# Reshaping a helical minibinder against a Crocinitomix DUF1987 protein

The target, a DUF1987 domain-containing protein from Crocinitomix: MDVITEGSKRTPKIRADFDDGIIEISGISLPENAYDYFLPLHELLDNYITNPRERTTLNFKMEYLNTGSALSVRNLILKLNNKLPKGTLDVNWFYELDDIDILETGQELASLFDNCTFQYIEVDEF

The starting 76-residue minibinder: DEEDEDDEYFRRRMRRFEERFRRYQERYREMKDETTDEEELEELDEFFMRYMQRLEYRFERRYQSFLERKAERRNQ

Folding the sequences together gives this model.
């Protein structure tokens, strides 16, 4: 897994292994401009979807998402949901025990997509 | 001993909660010092309040669960 962005006090860490089709986003997302922050990943994904791996996995390990970040996450999943071959996208939504806000965010997102396997994975803590 | 393991688990969770709380207080202070836009300052204040409230709520639930397990063992 290669680090795309290391993250900061306000922004998540993004790691990817495009040879294995795995993308992972983790931490707190409170960027000043969520569109600008996620744009480089969108551009890398635009290239990836022209020759995707047999399976693609998105892992979300979020501690907090502001409204702009939630929209950016939705658009990122939507891109892959609409562009990848049928039945080849897995989305793993990780949440800490008792973190109802994060779990419900994932559930709301999952209702929007028809071409992915969306799973909720409980962890004790990140 | 199962009771010793549960006590140690809870103490570890308490230490991690305190470390996370302190870390995010520090992050909050630093972000405010680096931010001059009033709209962004309001977002940071909301973030800190909401995030800290969520952490406190989750810790309180774990603490109550721990006390319940401890009381049940004493009645046995």
């Amino acid at each position: 897994m290669d680090v795309i962005t290391e993250g900061s006090k306000r922004t998540p860490k993004i790691r990817a292994d495009f040879d294995d089709g795995i993308i992972e986003i983790s931490g707190i997302s409170l960027p000043e401009n969520a569109y600008d922050y996620f744009l480089p990943l969108h551009e890398l994904l635009d290239n990836y979807i022209t020759n995707p791996r047999e399976r693609t996995t998105l892992n979300f390990k979020m501690e907090y998402l502001n409204t702009g970040s939630a929209l950016s996450v939705r658009n990122l999943i939507l891109k892959l949901n609409n562009k990848l071959p049928k039945g080849t996208l897995d989305v793993n939504w990780f949440y800490e025990l008792d973190d109802i806000d994060i779990l419900e965010t994932g559930q709301e997102l999952a209702s929007l997509f028809d071409n992915c396997t969306f799973q909720y994975i409980e962890v004790d803590e990140f | 001993d199962e009771e010793d393991e549960d006590d140690e688990y809870f103490r570890r969770r308490m230490r991690r909660f305190e470390e996370r709380f302190r870390r995010y207080q520090e992050r909050y202070r630093e972000m405010k010092d680096e931010t001059t836009d009033e709209e962004e300052l309001e977002e940071l204040d909301e973030f800190f309040m909401r995030y800290m409230q969520r952490l406190e709520y989750r810790f309180e639930r774990r603490y109550q669960s721990f006390l319940e397990r401890k009381a049940e063992r004493r009645n046995q």

The site on the target had an acidic side, including Glu63, Glu96, Asp98, Asp99, Asp101, Asp124 and Glu125. Ile28, Leu30 and Tyr64 offered nonpolar surface, with Lys9 and Arg10 nearby. The binder met this site with two helices.

Nothing was measured in a laboratory: every structure and outcome was computed. Each mutant was compared with the parent sequence, the best binder up to that point.

## Helix 2 beside Tyr64 and the acidic loop

Arg50Asp kept predicted binding about steady. The arginine had only grazed target Tyr64, whereas the aspartate hydrogen-bonded to it. Binder Tyr51 and Arg54 lost their hydrogen bonds to target Glu63, perhaps cancelling the gain, and the parent was retained.

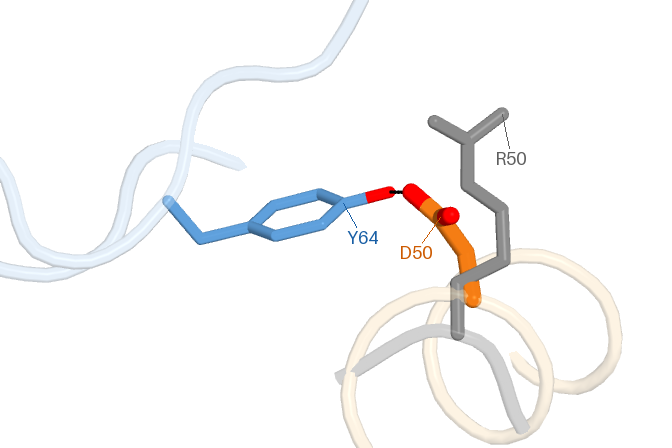
Arg50Asp beside target Tyr64, with the old side chain gray, the new one orange and target residues blue. Throughout, dashed lines are the polar contacts of just the one model drawn; the text follows the consensus of the predictions, so the two can differ.

In this binder, Tyr9Phe, Leu44Lys and Arg54Met together reduced predicted binding. The mutant could not be placed reliably on the target. Methionine could not reproduce Arg54's salt bridges to target Asp99 and Asp101, and Lys44 may have brought positive charge near target Arg10, but neither effect was isolated.

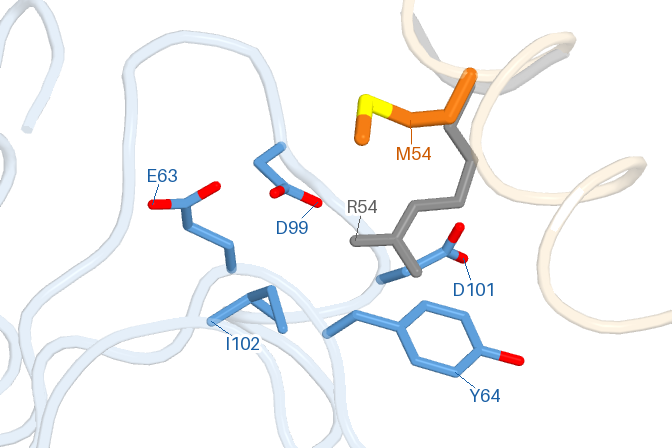
Arg54Met laid onto the parent's pose, with target Glu63, Tyr64, Asp99, Asp101 and Ile102.

With Tyr51Lys, Arg54His and Arg58Met, the complex was expected to form about as readily. His54 and Met58 gave up the arginines' salt bridges to target Glu96, Asp99 and Asp101. Lys51 paired with Asp99, and binder Arg50 with Asp101, which may have compensated. The parent stayed.

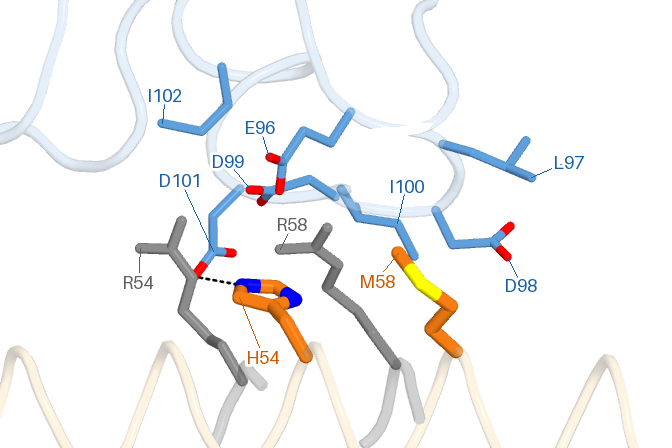
Arg54His and Arg58Met along target residues Glu96 to Ile102.

Leu44Ile with Arg54Asn improved predicted binding. Ile44, like the leucine, only brushed the target. Asn54 replaced salt bridges with hydrogen bonds to the same target residues, Asp99 and Asp101, suggesting that a short, neutral amide could serve these carboxylates. The credit could not be divided, and both substitutions entered the parent sequence.

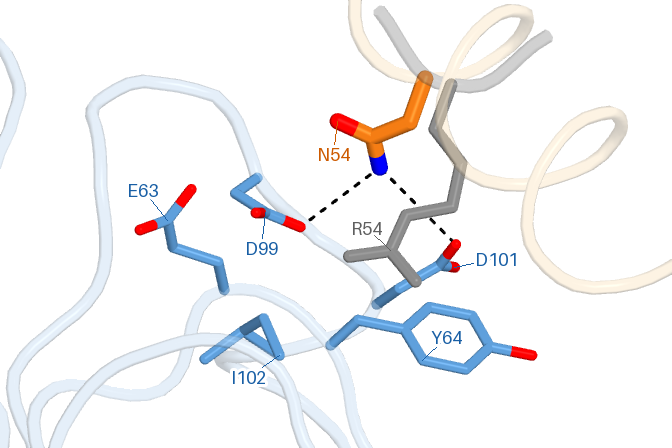
Arg54Asn near target Glu63, Tyr64, Asp99, Asp101 and Ile102.

For Phe48Tyr, Tyr51Lys and Glu56Gly, the prediction was a large loss of affinity, with no dependable binding arrangement. Binder Phe48 and Glu56 had made no lasting target contact, and Lys51 had been tolerated in an earlier combination. Glycine's flexibility, or a new hydroxyl at position 48, may have unsettled the helix.

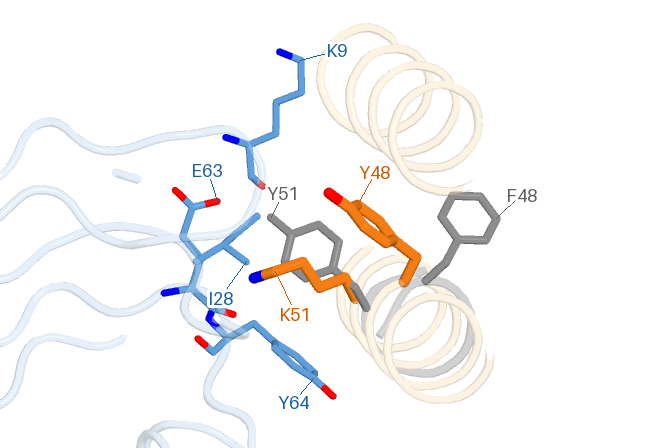
Tyr51Lys and Phe48Tyr laid onto the parent's pose, with target Lys9, Ile28, Glu63 and Tyr64.

Here Glu46Lys with Arg58Met lowered predicted binding. Position 46 lost its faint contact with target Tyr64. Met58 still lay against target Asp98 and Asp99 but could not form the arginine's salt bridges to Glu96 and Asp99, the likelier cost.

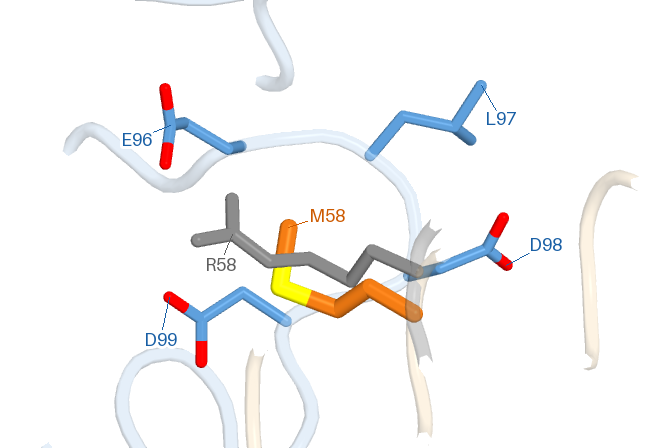
Arg58Met beside target Glu96, Leu97, Asp98 and Asp99.

Glu19Arg with Arg50Asp sharply reduced modelled binding. Asp50 again hydrogen-bonded to target Tyr64, while binder Tyr51 lost hold of target Glu63, and binder Arg62 of the target's Asp124 backbone. Position 19, in helix 1, made no persistent contact either way, so the contacts did not explain the size of the drop.

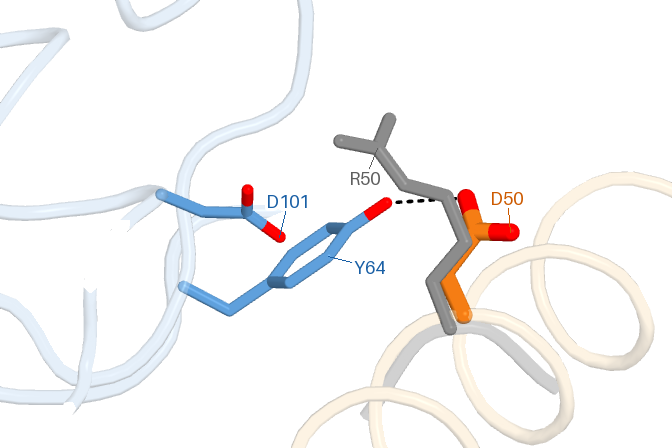
Arg50Asp with target Tyr64 and Asp101.

With Arg58Met alone, the complex was predicted to form less readily. Methionine covered the same target residues, Glu96, Asp98 and Asp99, but without salt bridges. This parent apparently needed a positive charge facing that acidic stretch.

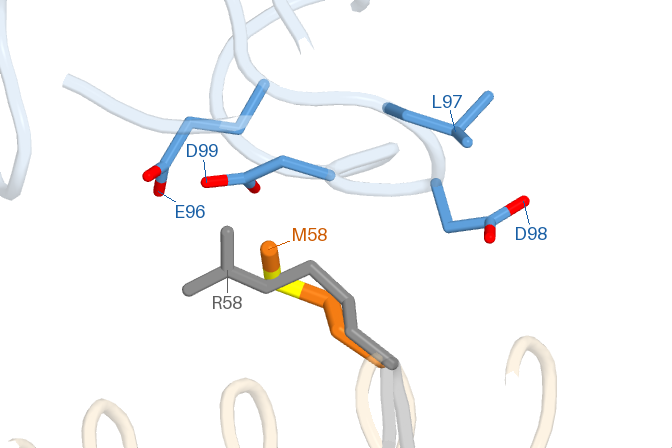
Arg58Met against target Glu96, Leu97, Asp98 and Asp99.

## Both helices, from Arg10 to Asp98

Glu40Gln with Arg50Asp had little effect on predicted binding, and the parent was kept. Binder Glu40 had formed a salt bridge with target Arg10 while sitting close to the like charge of target Glu32. Glutamine removed that repulsion but kept only a hydrogen bond to Arg10, plausibly an even trade. Asp50 merely skimmed target Tyr64.

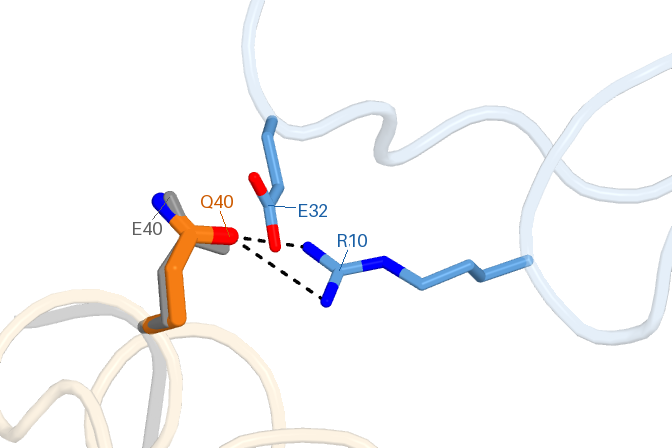
Glu40Gln with target Arg10 and Glu32.

Arg20Trp, Phe47Leu and Arg61Leu brought a large predicted loss of affinity, and no trustworthy complex emerged. In the parent, Arg20 had paired with target Glu63 and Glu96, and Arg61 with Asp98, while Phe47 covered target Ile28, Leu30 and Tyr64. Removing those charges and shrinking the aromatic side chain could each have contributed.

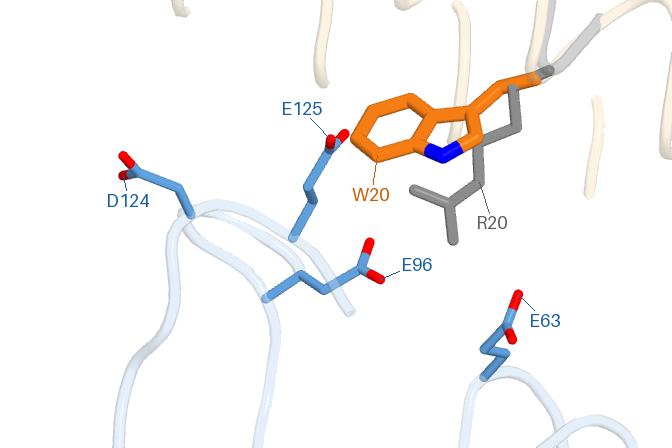
Arg20Trp laid onto the parent's pose, with target Glu63, Glu96, Asp124 and Glu125.

Here Glu40Arg, Tyr57Trp and Arg58Lys greatly lowered predicted binding, leaving the binder's placement uncertain. Arg40 would have faced target Arg10 with a like charge, tryptophan added bulk near target Asp98, and lysine offered fewer hydrogen-bond donors than arginine. Which mattered most was unclear.

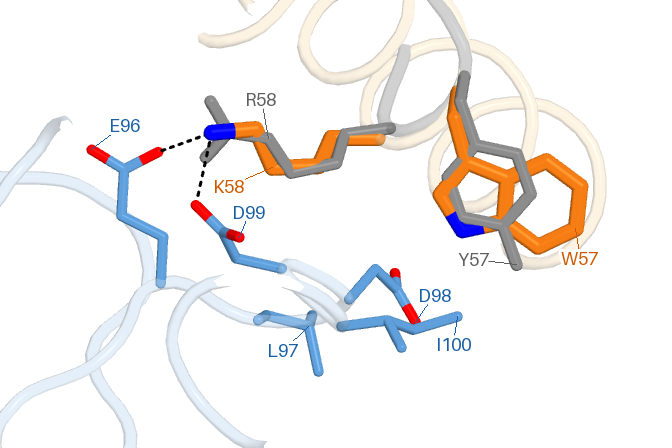
Arg58Lys and Tyr57Trp near target residues Glu96 to Ile100.

## The middle of helix 2

In this binder, Glu46Lys, Tyr51Lys and Arg58Met boosted predicted binding. Lys46 lightly touched target Tyr64 and Thr67, and Met58 rested on Asp98. Lys51 kept the tyrosine's packing against Tyr64, hydrogen-bonded to the target's Glu63 backbone and added a salt bridge to Asp99.

The same parent had fared worse with only Glu46Lys and Arg58Met, so Tyr51Lys made the difference in this setting, probably by restoring the positive partner that target Asp99 lost with Arg58. All three substitutions were carried forward.

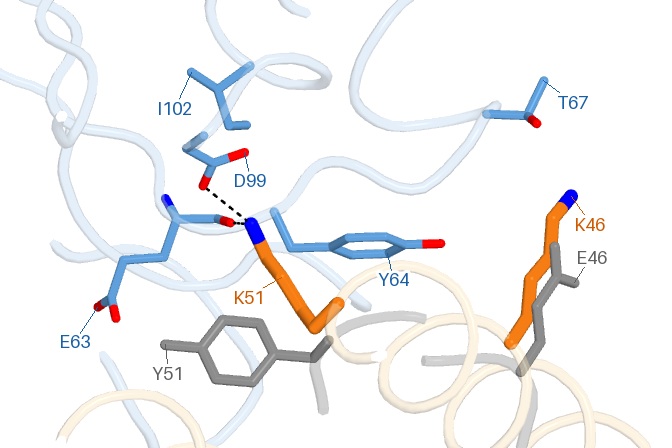
Tyr51Lys and Glu46Lys with target Glu63, Tyr64, Thr67, Asp99 and Ile102.

With Arg50Asp, the complex was now expected to form more readily. Aspartate surrendered a salt bridge to target Asp101 but kept the packing against Tyr64 and hydrogen-bonded to it. That bond had appeared before without benefit, so it could not be the whole explanation. The new lysines at binder positions 46 and 51 may have favored an acidic neighbor. Asp50 joined the parent sequence.

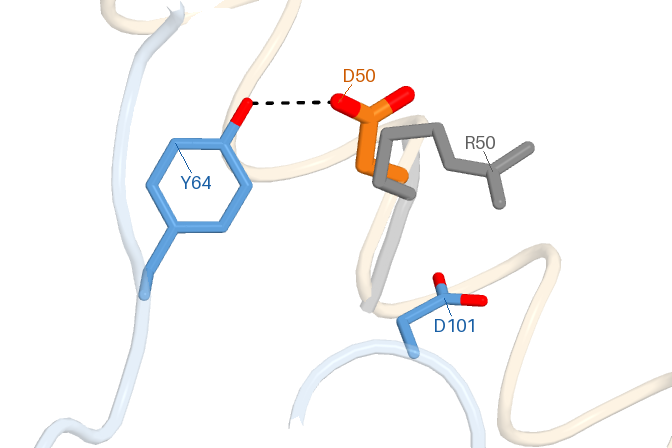
Arg50Asp alongside target Tyr64 and Asp101.

Glu40Gln, Lys51Tyr and Asn54Gly greatly weakened predicted binding. Gln40 again exchanged the salt bridge to target Arg10 for a hydrogen bond, a change tolerated earlier. Positions 51 and 54 both lost sustained contact, including Lys51's pairing with target Asp99 and Asn54's hydrogen bonds to the backbone of target Asp98, Ile100 and Asp101. Those losses seemed the likelier cause.

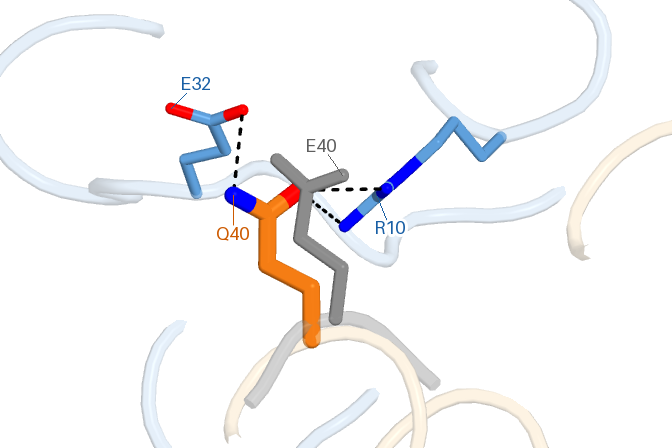
Glu40Gln beside target Arg10 and Glu32.

## Helix 1 and the target's glutamates

For Arg23Val, the predicted outcome was a loss of affinity. Arg23 had formed salt bridges with target Glu63, Glu96 and Glu125, whereas the short, uncharged valine made no lasting contact. Binder Arg13 and Arg16 also lost their pairings with target Asp98 and Asp124, suggesting that Arg23 had helped position helix 1.

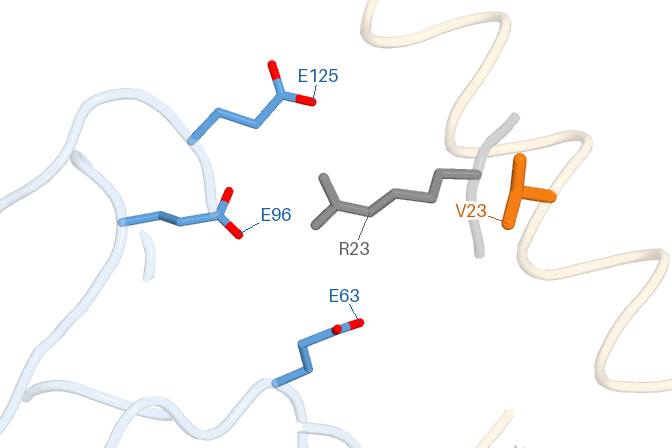
Arg23Val with target Glu63, Glu96 and Glu125.

Here Arg23His, Arg27Ala and Phe47Asn lowered predicted binding steeply, and no reliable complex was obtained. Histidine lacked Arg23's reach and dependable charge, and alanine could not replace Arg27's contacts with target Ile28 and Glu63. Asparagine put a small polar group where Phe47 had covered nonpolar surface. Their separate costs remained unknown.

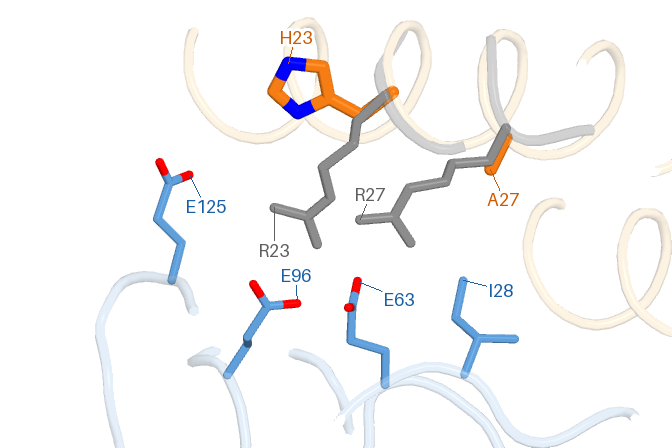
Arg23His and Arg27Ala laid onto the parent's pose, with target Ile28, Glu63, Glu96 and Glu125.

## What the target wants from a binder

The best design carried Leu44Ile, Glu46Lys, Arg50Asp, Tyr51Lys, Arg54Asn and Arg58Met. It had a confidently modelled interface and was predicted to bind far better than the starting design.

Its sequence: DEEDEDDEYFRRRMRRFEERFRRYQERYREMKDETTDEEELEEIDKFFMDKMQNLEYMFERRYQSFLERKAERRNQ

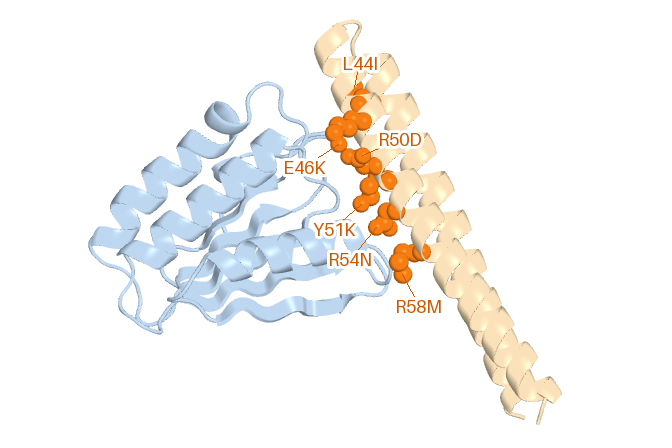
The final complex, with the target pale blue, the binder pale orange and side chains that differ from the start as orange spheres.

On helix 1, the predictions favored long, positive side chains facing the target's acids. Arg23 had the most direct support, and Arg13, Arg16, Arg20 and Arg27 also held the target. On helix 2, they favored keeping Phe47 over target Ile28, Leu30 and Tyr64, although it was only ever replaced in combination.

They also favored a positive partner for target Asp99, supplied best by Lys51, and a short amide at binder position 54 to hydrogen-bond with the surrounding stretch of the target. Asp50, beside target Tyr64, helped only once Lys46, Lys51 and Met58 were present. Binder position 40 accepted glutamate or glutamine opposite target Arg10.

The predictions argued against removing Arg58 without another charge to serve target Asp99, and against shortening and neutralizing Arg23. Less certainly, since these changes came in groups, they disfavored glycine within helix 2, a smaller side chain at position 47 and a positive charge facing target Arg10.